The target is a DUF3263 domain-containing protein from an unclassified Rhodococcus.

Target sequence: MNDQEQRMIEYASQWMSYGGGDDEILAEFGLTPEQFYRRLLHLVSTPRVGGPNAKARGQLGRFSSKKVAAYATLRTAPIRR

Starting antibody Fv, numbered sequentially along each chain: VH: QVQLQESGAEVMKPGASVKISCKATGYTLANHIMEWMKQRPGGGLEYIGEILSKFDHIYYNEKFKGKATFTADTSSNTAYMQLSSLTSEDSAVYYCARNDFEILYWGQGTTLTVSS VL: DIELTQSPATLSVTPGDSVSLSCRASQSISSMLHWYQQKSHEPPRLLIKYASQSASGIPSRFSGSGSGTDFTLSINSVETEDFGMYFCGQALSLPFTFGGGTKLEIK

Modelled complex:
């Protein structure tokens, strides 16, 4: 797991209990929140050397899935006036 | 060795439903994103959606909501896509693929023909 | 949805020619663009990932360039095995989308 991937996991872990640090993701990682959380799903779906334990992976995975769904749904929803 | 084996070609009548299978070997299907694509004659590729069953993650392209339904059976290590209310517009080759963000593994494709 | 427009639709060349295939996105996708090769009755094969990174096992005559909205796949000295369909696909946002393809055929 490279340094950028490790930073992504640490960032999500730090901000998950506050609903995520989504506004800063683009500046911090050069990714949209949708890209960030979809990548995070991949990163926490299996154990990795130097990565979070199974409980943390489960929490991050479920959180990330909800985030991906939210961002993808928001983009496809009709624009309200 | 990662392999994806899709079910065989199908010939269906309009209005029917079909269930395409994608059996994974060489890895645990539930732990990786499985993508589904449609390719019509003439080559156009369309992303149908994806599933990661470990986290109950499912996304459908809006164009395929109500048309496609993804499931996975962890005991048989097999993913499924059901297509409902078939029309001639559904005639295509359908692919499953495992997205690893580094490597993309494709099934061999399932040809679906919908004719009266 | 992000639209990808490929041009030309068909390229007729002789082996040994060098060619460039174009893919244009309807909005910036930074470098989130992949190139695929597809031969008859086969699934697509990943050639170039993230605009410019060669996929594993891909001959060095294939290269990619571009960022933002304009992307190019280059084939230096086309070989007979290279004839077939070429697609670009964006991986920035769901739903992922693909170009209409470029057919590379023998002149």
């Amino acid at each position: 797991m490279n340094d950028q991937e490790q930073r992504m996991i640490e960032y999500a872990s730090q901000w998950m209990s506050y609903g995520g640090g989504d506004d800063e993701i683009l500046a911090e990682f050069g990714l949209t929140p949708e890209q960030f959380y979809r990548r995070l799903l991949h990163l926490v779906s299996t154990p990795r050397v130097g990565g979070p334990n199974a409980k943390a992976r489960g929490q991050l995975g479920r959180f990330s899935s909800k985030k991906v769904a939210a961002y993808a749904t928001l983009r496809t929803a009709p624009i309200r006036r | 060795q990662v392999q994806l084996q899709e079910s065989g070609a199908e010939v269906m009548k309009p209005g029917a439903s079909v269930k395409i299978s994608c059996k994974a070997t060489g890895y645990t299907l539930a732990n990786h994103i499985m993508e589904w694509m449609k390719q019509r004659p003439g080559g156009g590729l369309e992303y149908i959606g994806e599933i990661l069953s470990k986290f109950d993650h499912i996304y459908y392209n809006e164009k395929f909501k109500g048309k496609a339904t993804f499931t996975a059976d962890t005991s048989s290590n097999t993913a499924y896509m059901q297509l409902s209310s078939l029309t001639s517009e559904d005639s295509a080759v359908y692919y499953c693929a495992r997205n690893d963000f580094e490597i993309l593994y494709w099934g061999q494709g399932t040809t679906l023909t919908v004719s009266s | 949805d992000i639209e990808l427009t490929q041009s030309p639709a068909t390229l007729s060349v002789t082996p040994g020619d060098s060619v460039s295939l174009s893919c244009r996105a309807s909005q910036s996708i930074s470098s989130m663009l992949h190139w695929y090769q597809q031969k008859s009755h086969e699934p697509p094969r990943l050639l170039i990932k993230y605009a410019s990174q060669s996929a594993s096992g891909i001959p060095s005559r294939f290269s990619g360039s571009g960022s933002g909205t304009d992307f190019t796949l280059s084939i230096n000295s086309v070989e007979t095995e290279d004839f077939g369909m070429y697609f670009c696909g964006q991986a920035l946002s769901l739903p992922f989308t693909f170009g209409g393809g470029t057919k590379l055929e023998i002149k």

All structures and outcomes here are computed rather than measured, so real binding may differ.

## Design 1

VH E35→N/E102→R — predicted call: far worse than the starting antibody, which remains the template. VH E35 forms a salt bridge with target R38, and VH E102 grazes target R39. The variant has no reliable pose, plausibly because it removes negative charge and adds a positive one beside these arginines.

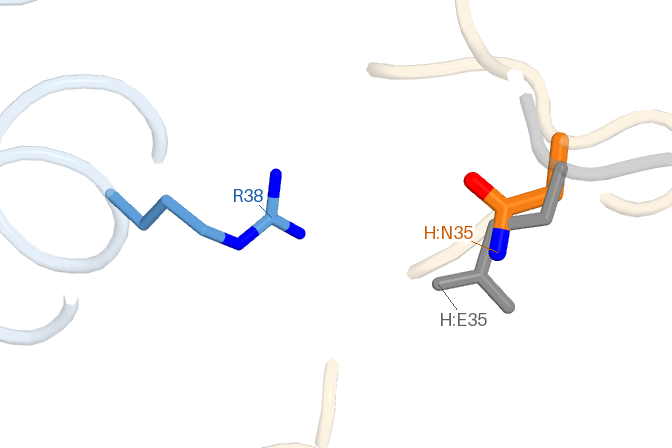
VH E35→N near target R38, with the old side chain gray, the new one orange and the target blue. Here and below, any dashes link polar atoms that lie close in one sampled model; some don't hold up in repeat predictions, and the text doesn't count them.

## Design 2

The VH L52→P/D100→F variant, modelled with the target, is seemingly a far weaker binder. In the template, VH L52 rests against target L41, and VH D100 has a backbone hydrogen bond with target H42. The variant cannot be placed with confidence. Proline may distort CDR-H2, or phenylalanine may crowd CDR-H3.

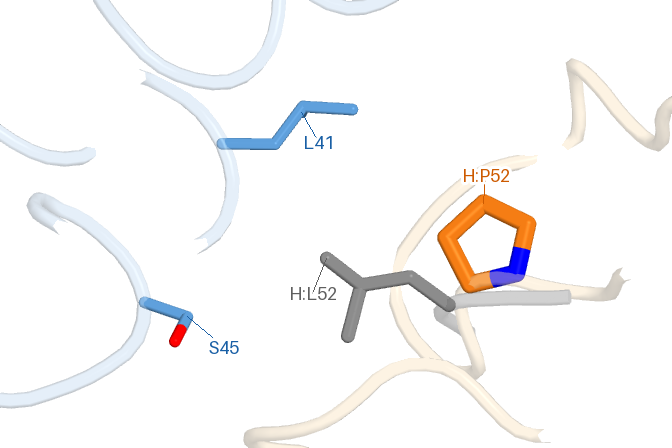
VH L52→P, overlaid on the template's pose, with target L41 and S45.

## Design 3

The predicted binding call for VH D100→E/F101→V is a loss. VH F101 lies against target R38, R39 and H42, whereas valine, probably too short, finds no lasting contact. VH E100 only brushes target H42, without the earlier backbone hydrogen bond. Either swap could be responsible.

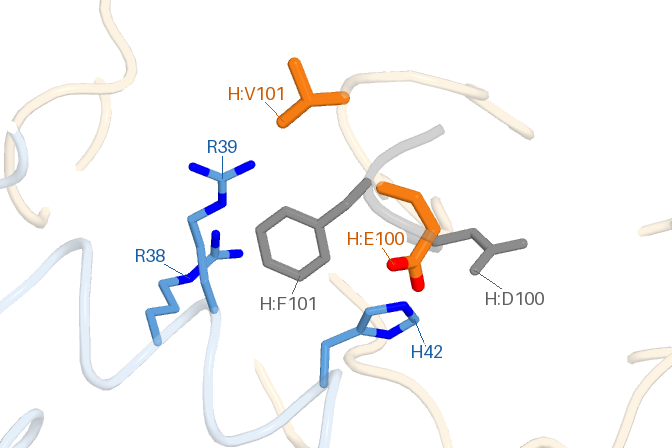
VH D100→E/F101→V with target R38, R39 and H42.

## Design 4

VH D56→V/N99→S — computed call: worse. VH position 56 skims target S65 before and after. VH S99 hydrogen-bonds to target R38, which asparagine hardly reaches, and VL L94 gains packing against target E34. These contacts do not explain the loss.

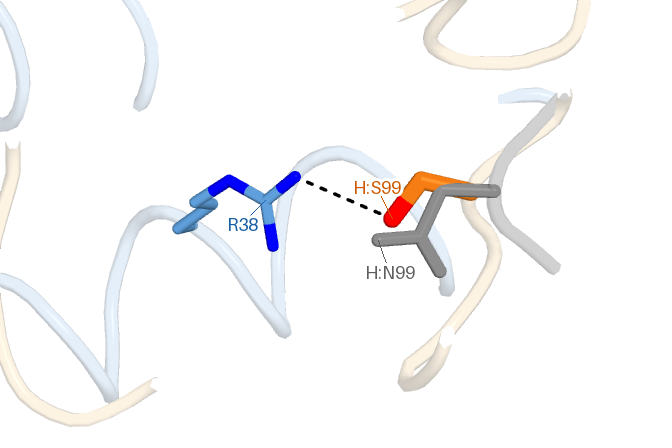
VH N99→S with target R38.

## Design 5

Modelled in the complex, VH I33→R/E50→D appears to bind far more weakly. The template's VH E50 forms a salt bridge with target R38, with VH I33 just in reach of it. No dependable pose emerges for the variant. The new arginine may repel target R38, and the shorter aspartate may fall short of it.

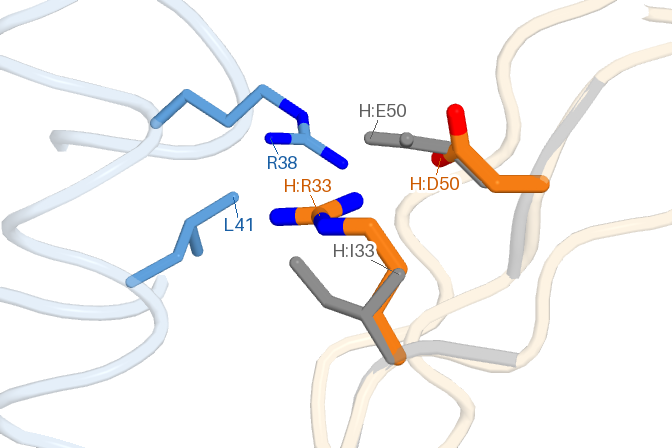
VH I33→R/E50→D, overlaid on the template's pose, with target R38 and L41.

## Design 6

The expected binding call for VH H32→Q/H57→I is a large loss. VH H32 only grazes target T46, but VH H57 contacts target L41, S65 and V68 and hydrogen-bonds to that serine. The variant's placement is uncertain. Branched isoleucine may fit poorly where a flat ring sits.

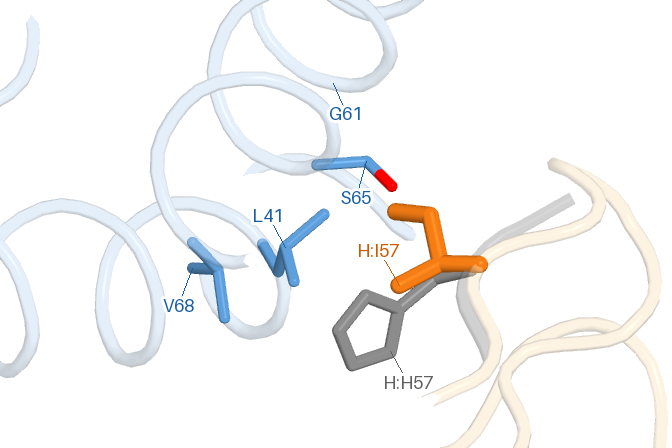
VH H57→I, overlaid on the template's pose, with target L41, G61, S65 and V68.

## Design 7

VH H57→Y/N99→D — predicted call: better, and this becomes the template. Where asparagine hardly meets target R38, VH D99 forms a salt bridge with it, and also touches and hydrogen-bonds to target H42. VH Y57 keeps a ring against target L41 and V68 but gives up the hydrogen bond to target S65.

Elsewhere, VH F55 gains a backbone hydrogen bond with that serine, and VL L94 settles against target E34. The added charge pairing is a likely contributor, though neither swap is tested alone.

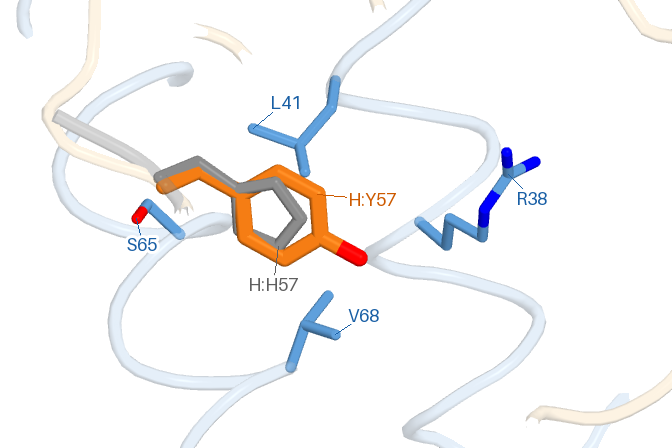
VH H57→Y with target R38, L41, S65 and V68.

## Design 8

The modelled VH F55→R/D56→S variant is seemingly a much weaker binder. VH F55 covers target L41, V44, S45 and G61, while VH D56 scarcely reaches target S65. The variant finds no convincing pose, perhaps because a charged arginine suits this largely nonpolar patch poorly.

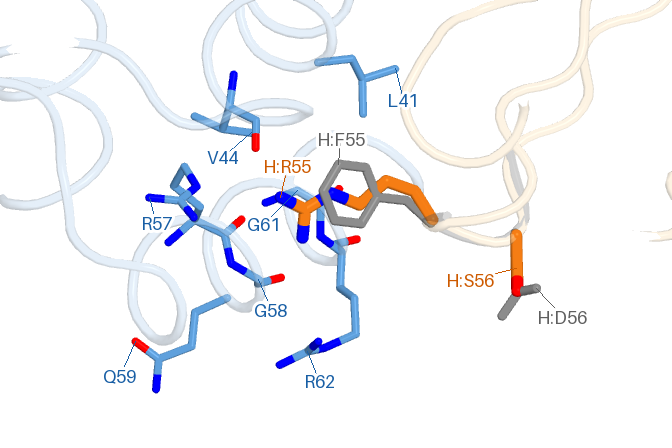
VH F55→R/D56→S, overlaid on the template's pose, with target L41, V44, R57, G58, Q59, G61 and R62.

## Design 9

The computed binding call for VH I33→F/F101→M is a gain, and both swaps join the template. VH I33 contacts only target H42, whereas phenylalanine spans target R38, L41 and H42. VH M101 keeps the contact with target H42 but drops those with R39 and L43.

VH F55 also reaches target G58, while VL L94 loses its backbone hydrogen bond with target E34. The new ring's broader cover of the target helix may outweigh the losses, but the swaps' effects cannot be separated.

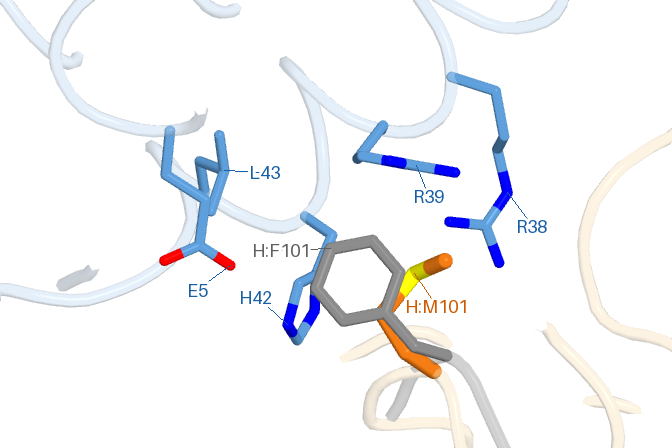
VH F101→M with target E5, R38, R39, H42 and L43.

## Design 10

VH L52→Q/Y59→H — predicted call: worse. VH Q52 trades leucine's packing against target L41 and S45 for a hydrogen bond to the serine. VH H59 still hydrogen-bonds to target R75 but loses target A72. VH K54 and F55 also lose contacts with target S45. New packing by CDR-H3 apparently fails to offset a looser CDR-H2.

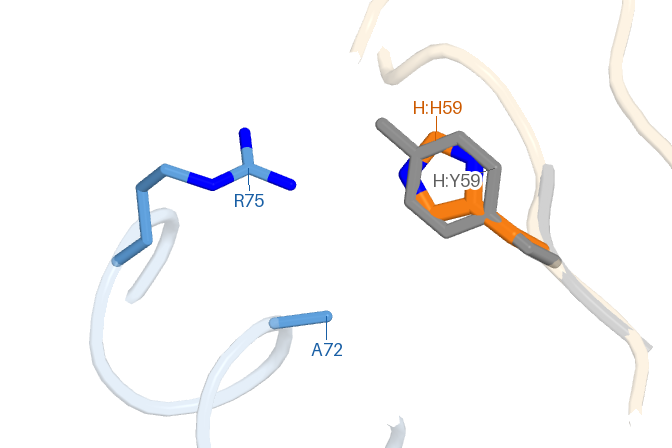
VH Y59→H with target A72 and R75.

## Design 11

The VH N31→Q/E50→P variant, modelled with the target, looks a far weaker binder. VH Q31 loses the backbone hydrogen bond with target S45, and VH P50 merely brushes target R38, with no salt bridge. VH Y57 also slips off target S65. Losing the acid is a plausible cause, although proline may also strain the backbone.

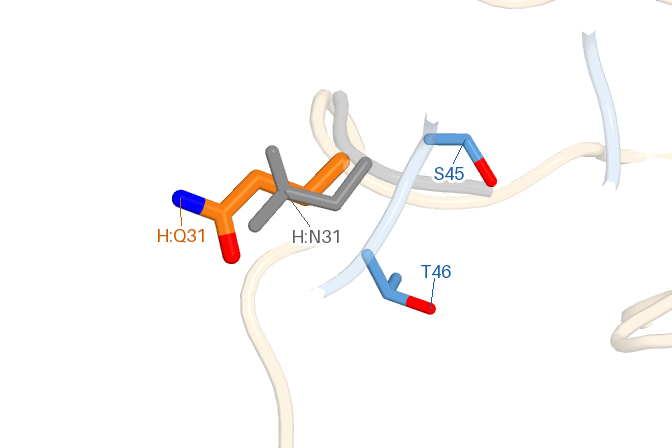
VH N31→Q with target S45 and T46.

## Design 12

The predicted binding call for VH H32→L/F55→S is a large loss. In the template, VH H32 leans on target T46, and VH F55 sits among target L41, V44, S45, G58, G61 and R62. The variant has no trustworthy pose. Serine is probably too small and polar to fill the ring's place.

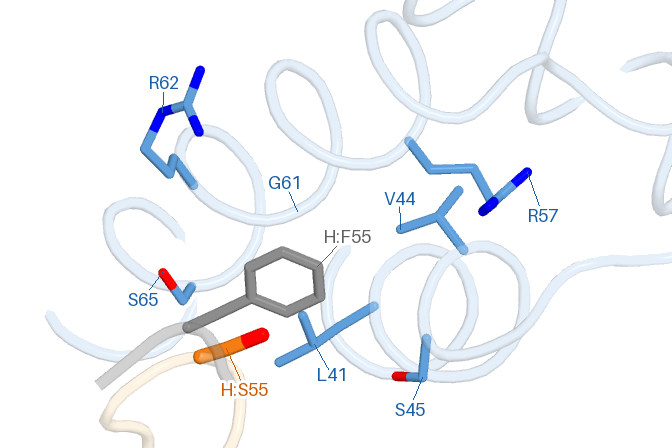
VH F55→S with target L41, V44, S45, R57, G61, R62 and S65.

## Design 13

VH E50→V/F55→W — computed call: far worse. Valine cannot keep the salt bridge to target R38 and makes no persistent contact. VH W55 covers most of phenylalanine's patch and hydrogen-bonds to target S45, but neighbouring contacts shift: VH L52 loses that serine and VH Y57 loses target L41. Both the missing charge and the added bulk may matter.

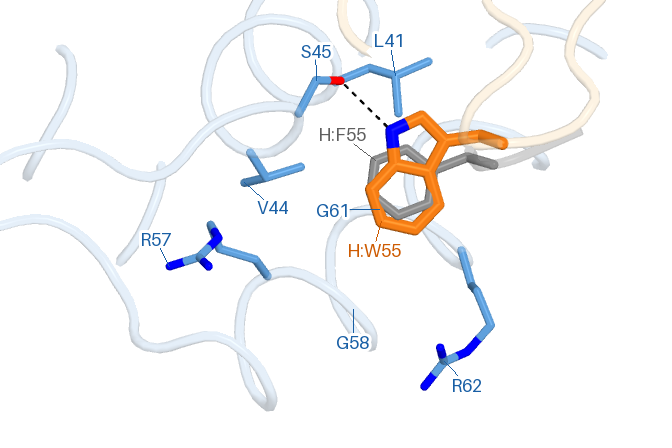
VH F55→W with target L41, V44, S45, R57, G58, G61 and R62.

## Design 14

As modelled, VH F33→W/F55→I seems to bind far more weakly. Both template phenylalanines touch target L41, and without them no reliable pose appears. Tryptophan may be too large beside target R38 and H42, or isoleucine may be a poor substitute for a flat ring.

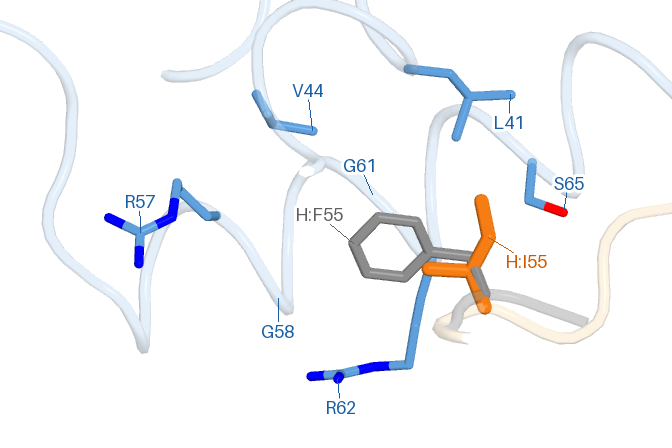
VH F55→I, overlaid on the template's pose, with target L41, V44, R57, G58, G61, R62 and S65.

## Design 15

The expected binding call for VH F33→D/VL L92→V is a large loss. The swaps remove the ring over target R38, L41 and H42 and shorten the side chain against target Q35, leaving the pose unresolved. An acid near target R38 seemingly cannot make up for the lost packing.

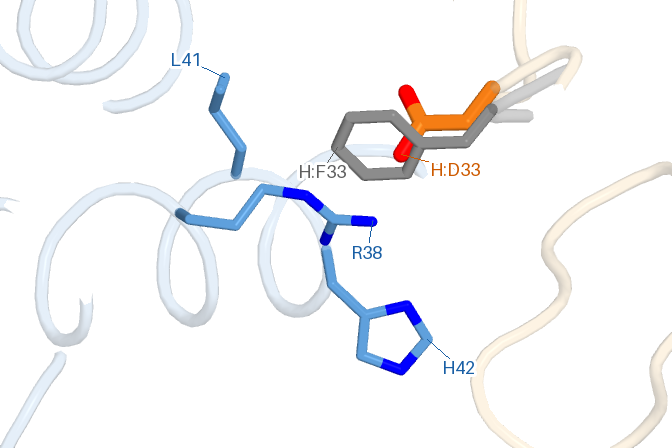
VH F33→D, overlaid on the template's pose, with target R38, L41 and H42.

## Design 16

VH F55→H/Y57→K — predicted call: far worse. Together the template's rings cover target L41, V44 and V68, and the variant cannot be confidently placed. Polar histidine and charged lysine probably match those hydrophobic side chains poorly.

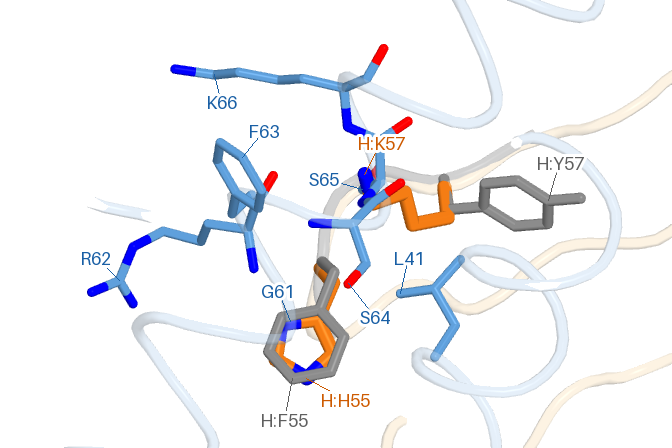
VH F55→H/Y57→K, overlaid on the template's pose, with target L41 and G61 through K66.

## Design 17

The VH F33→I/F55→W variant, modelled in the complex, is seemingly a weaker binder. VH I33 keeps target R38 but loses L41 and H42. VH W55 reaches target R57 and hydrogen-bonds to target S45 and the L41 backbone, but gives up target R62 and S65. The new bonds apparently do not repay the lost contacts. The drop is milder than with VH E50→V/F55→W, suggesting that, alongside tryptophan, VH E50 matters more than VH F33.

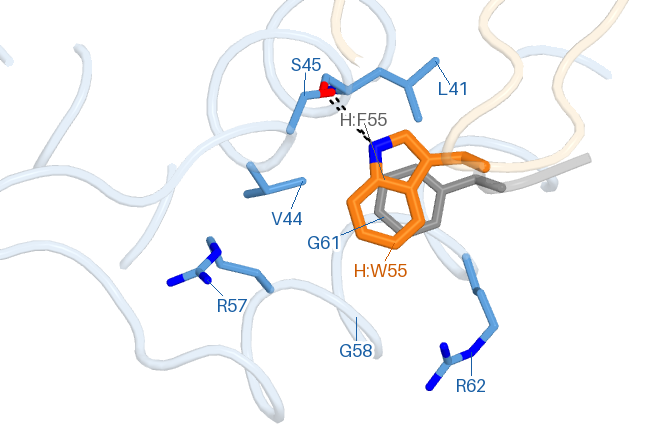
VH F55→W with target L41, V44, S45, R57, G58, G61 and R62.

## Design 18

The computed binding call for VH F33→Y/F55→I is a large loss. The phenylalanines around target L41 are again replaced, and no credible pose results. The isoleucine shared with design 14 is a natural suspect, though tyrosine's hydroxyl may also be hard to accommodate.

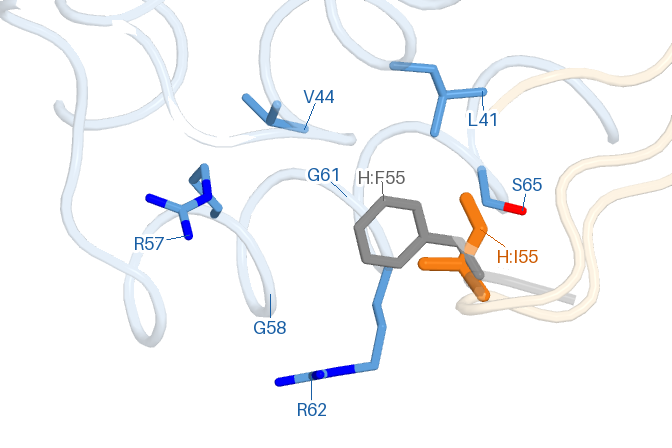
VH F55→I, overlaid on the template's pose, with target L41, V44, R57, G58, G61, R62 and S65.

## What the predictions favor

The best overall is design 9, which carries VH I33→F/H57→Y/N99→D/F101→M. It has a confidently modelled interface and is predicted to bind far better than the start.

Its sequence: VH: QVQLQESGAEVMKPGASVKISCKATGYTLANHFMEWMKQRPGGGLEYIGEILSKFDYIYYNEKFKGKATFTADTSSNTAYMQLSSLTSEDSAVYYCARDDMEILYWGQGTTLTVSS VL: DIELTQSPATLSVTPGDSVSLSCRASQSISSMLHWYQQKSHEPPRLLIKYASQSASGIPSRFSGSGSGTDFTLSINSVETEDFGMYFCGQALSLPFTFGGGTKLEIK

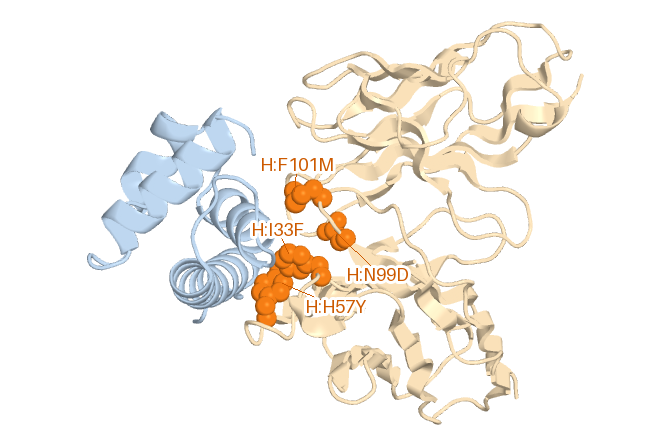
The whole final complex, with the target pale blue, the binder pale orange and side chains that differ from the start as orange spheres.

The predictions favor acids around target R38, with glutamate at VH 50 and aspartate at VH 99. VH E35, which pairs with that arginine at the start, also seems worth keeping. Beside these charges they favor phenylalanine at VH 33, across target R38, L41 and H42. VH 101 need not be aromatic, since methionine serves in that combination.

In CDR-H2 they favor hydrophobic cover: VH L52 against target L41, VH F55 between the target helices bearing V44 and G61, VH Y57 against target L41 and V68, and VH Y59 at target A72 and R75. VL L92, S93, L94 and F96 complete the interface at target E34, Q35 and R38, but are little explored.

Because every design pairs two swaps, preferences at single positions remain inferences. The predictions argue against removing or shortening the acids at target R38, adding positive charge to the interface, putting proline in CDR-H2, and trading nonpolar packing for hydrogen bonds. They also argue against replacing VH F55: every design that does so is predicted to bind more weakly, whether the new side chain is smaller, larger or charged.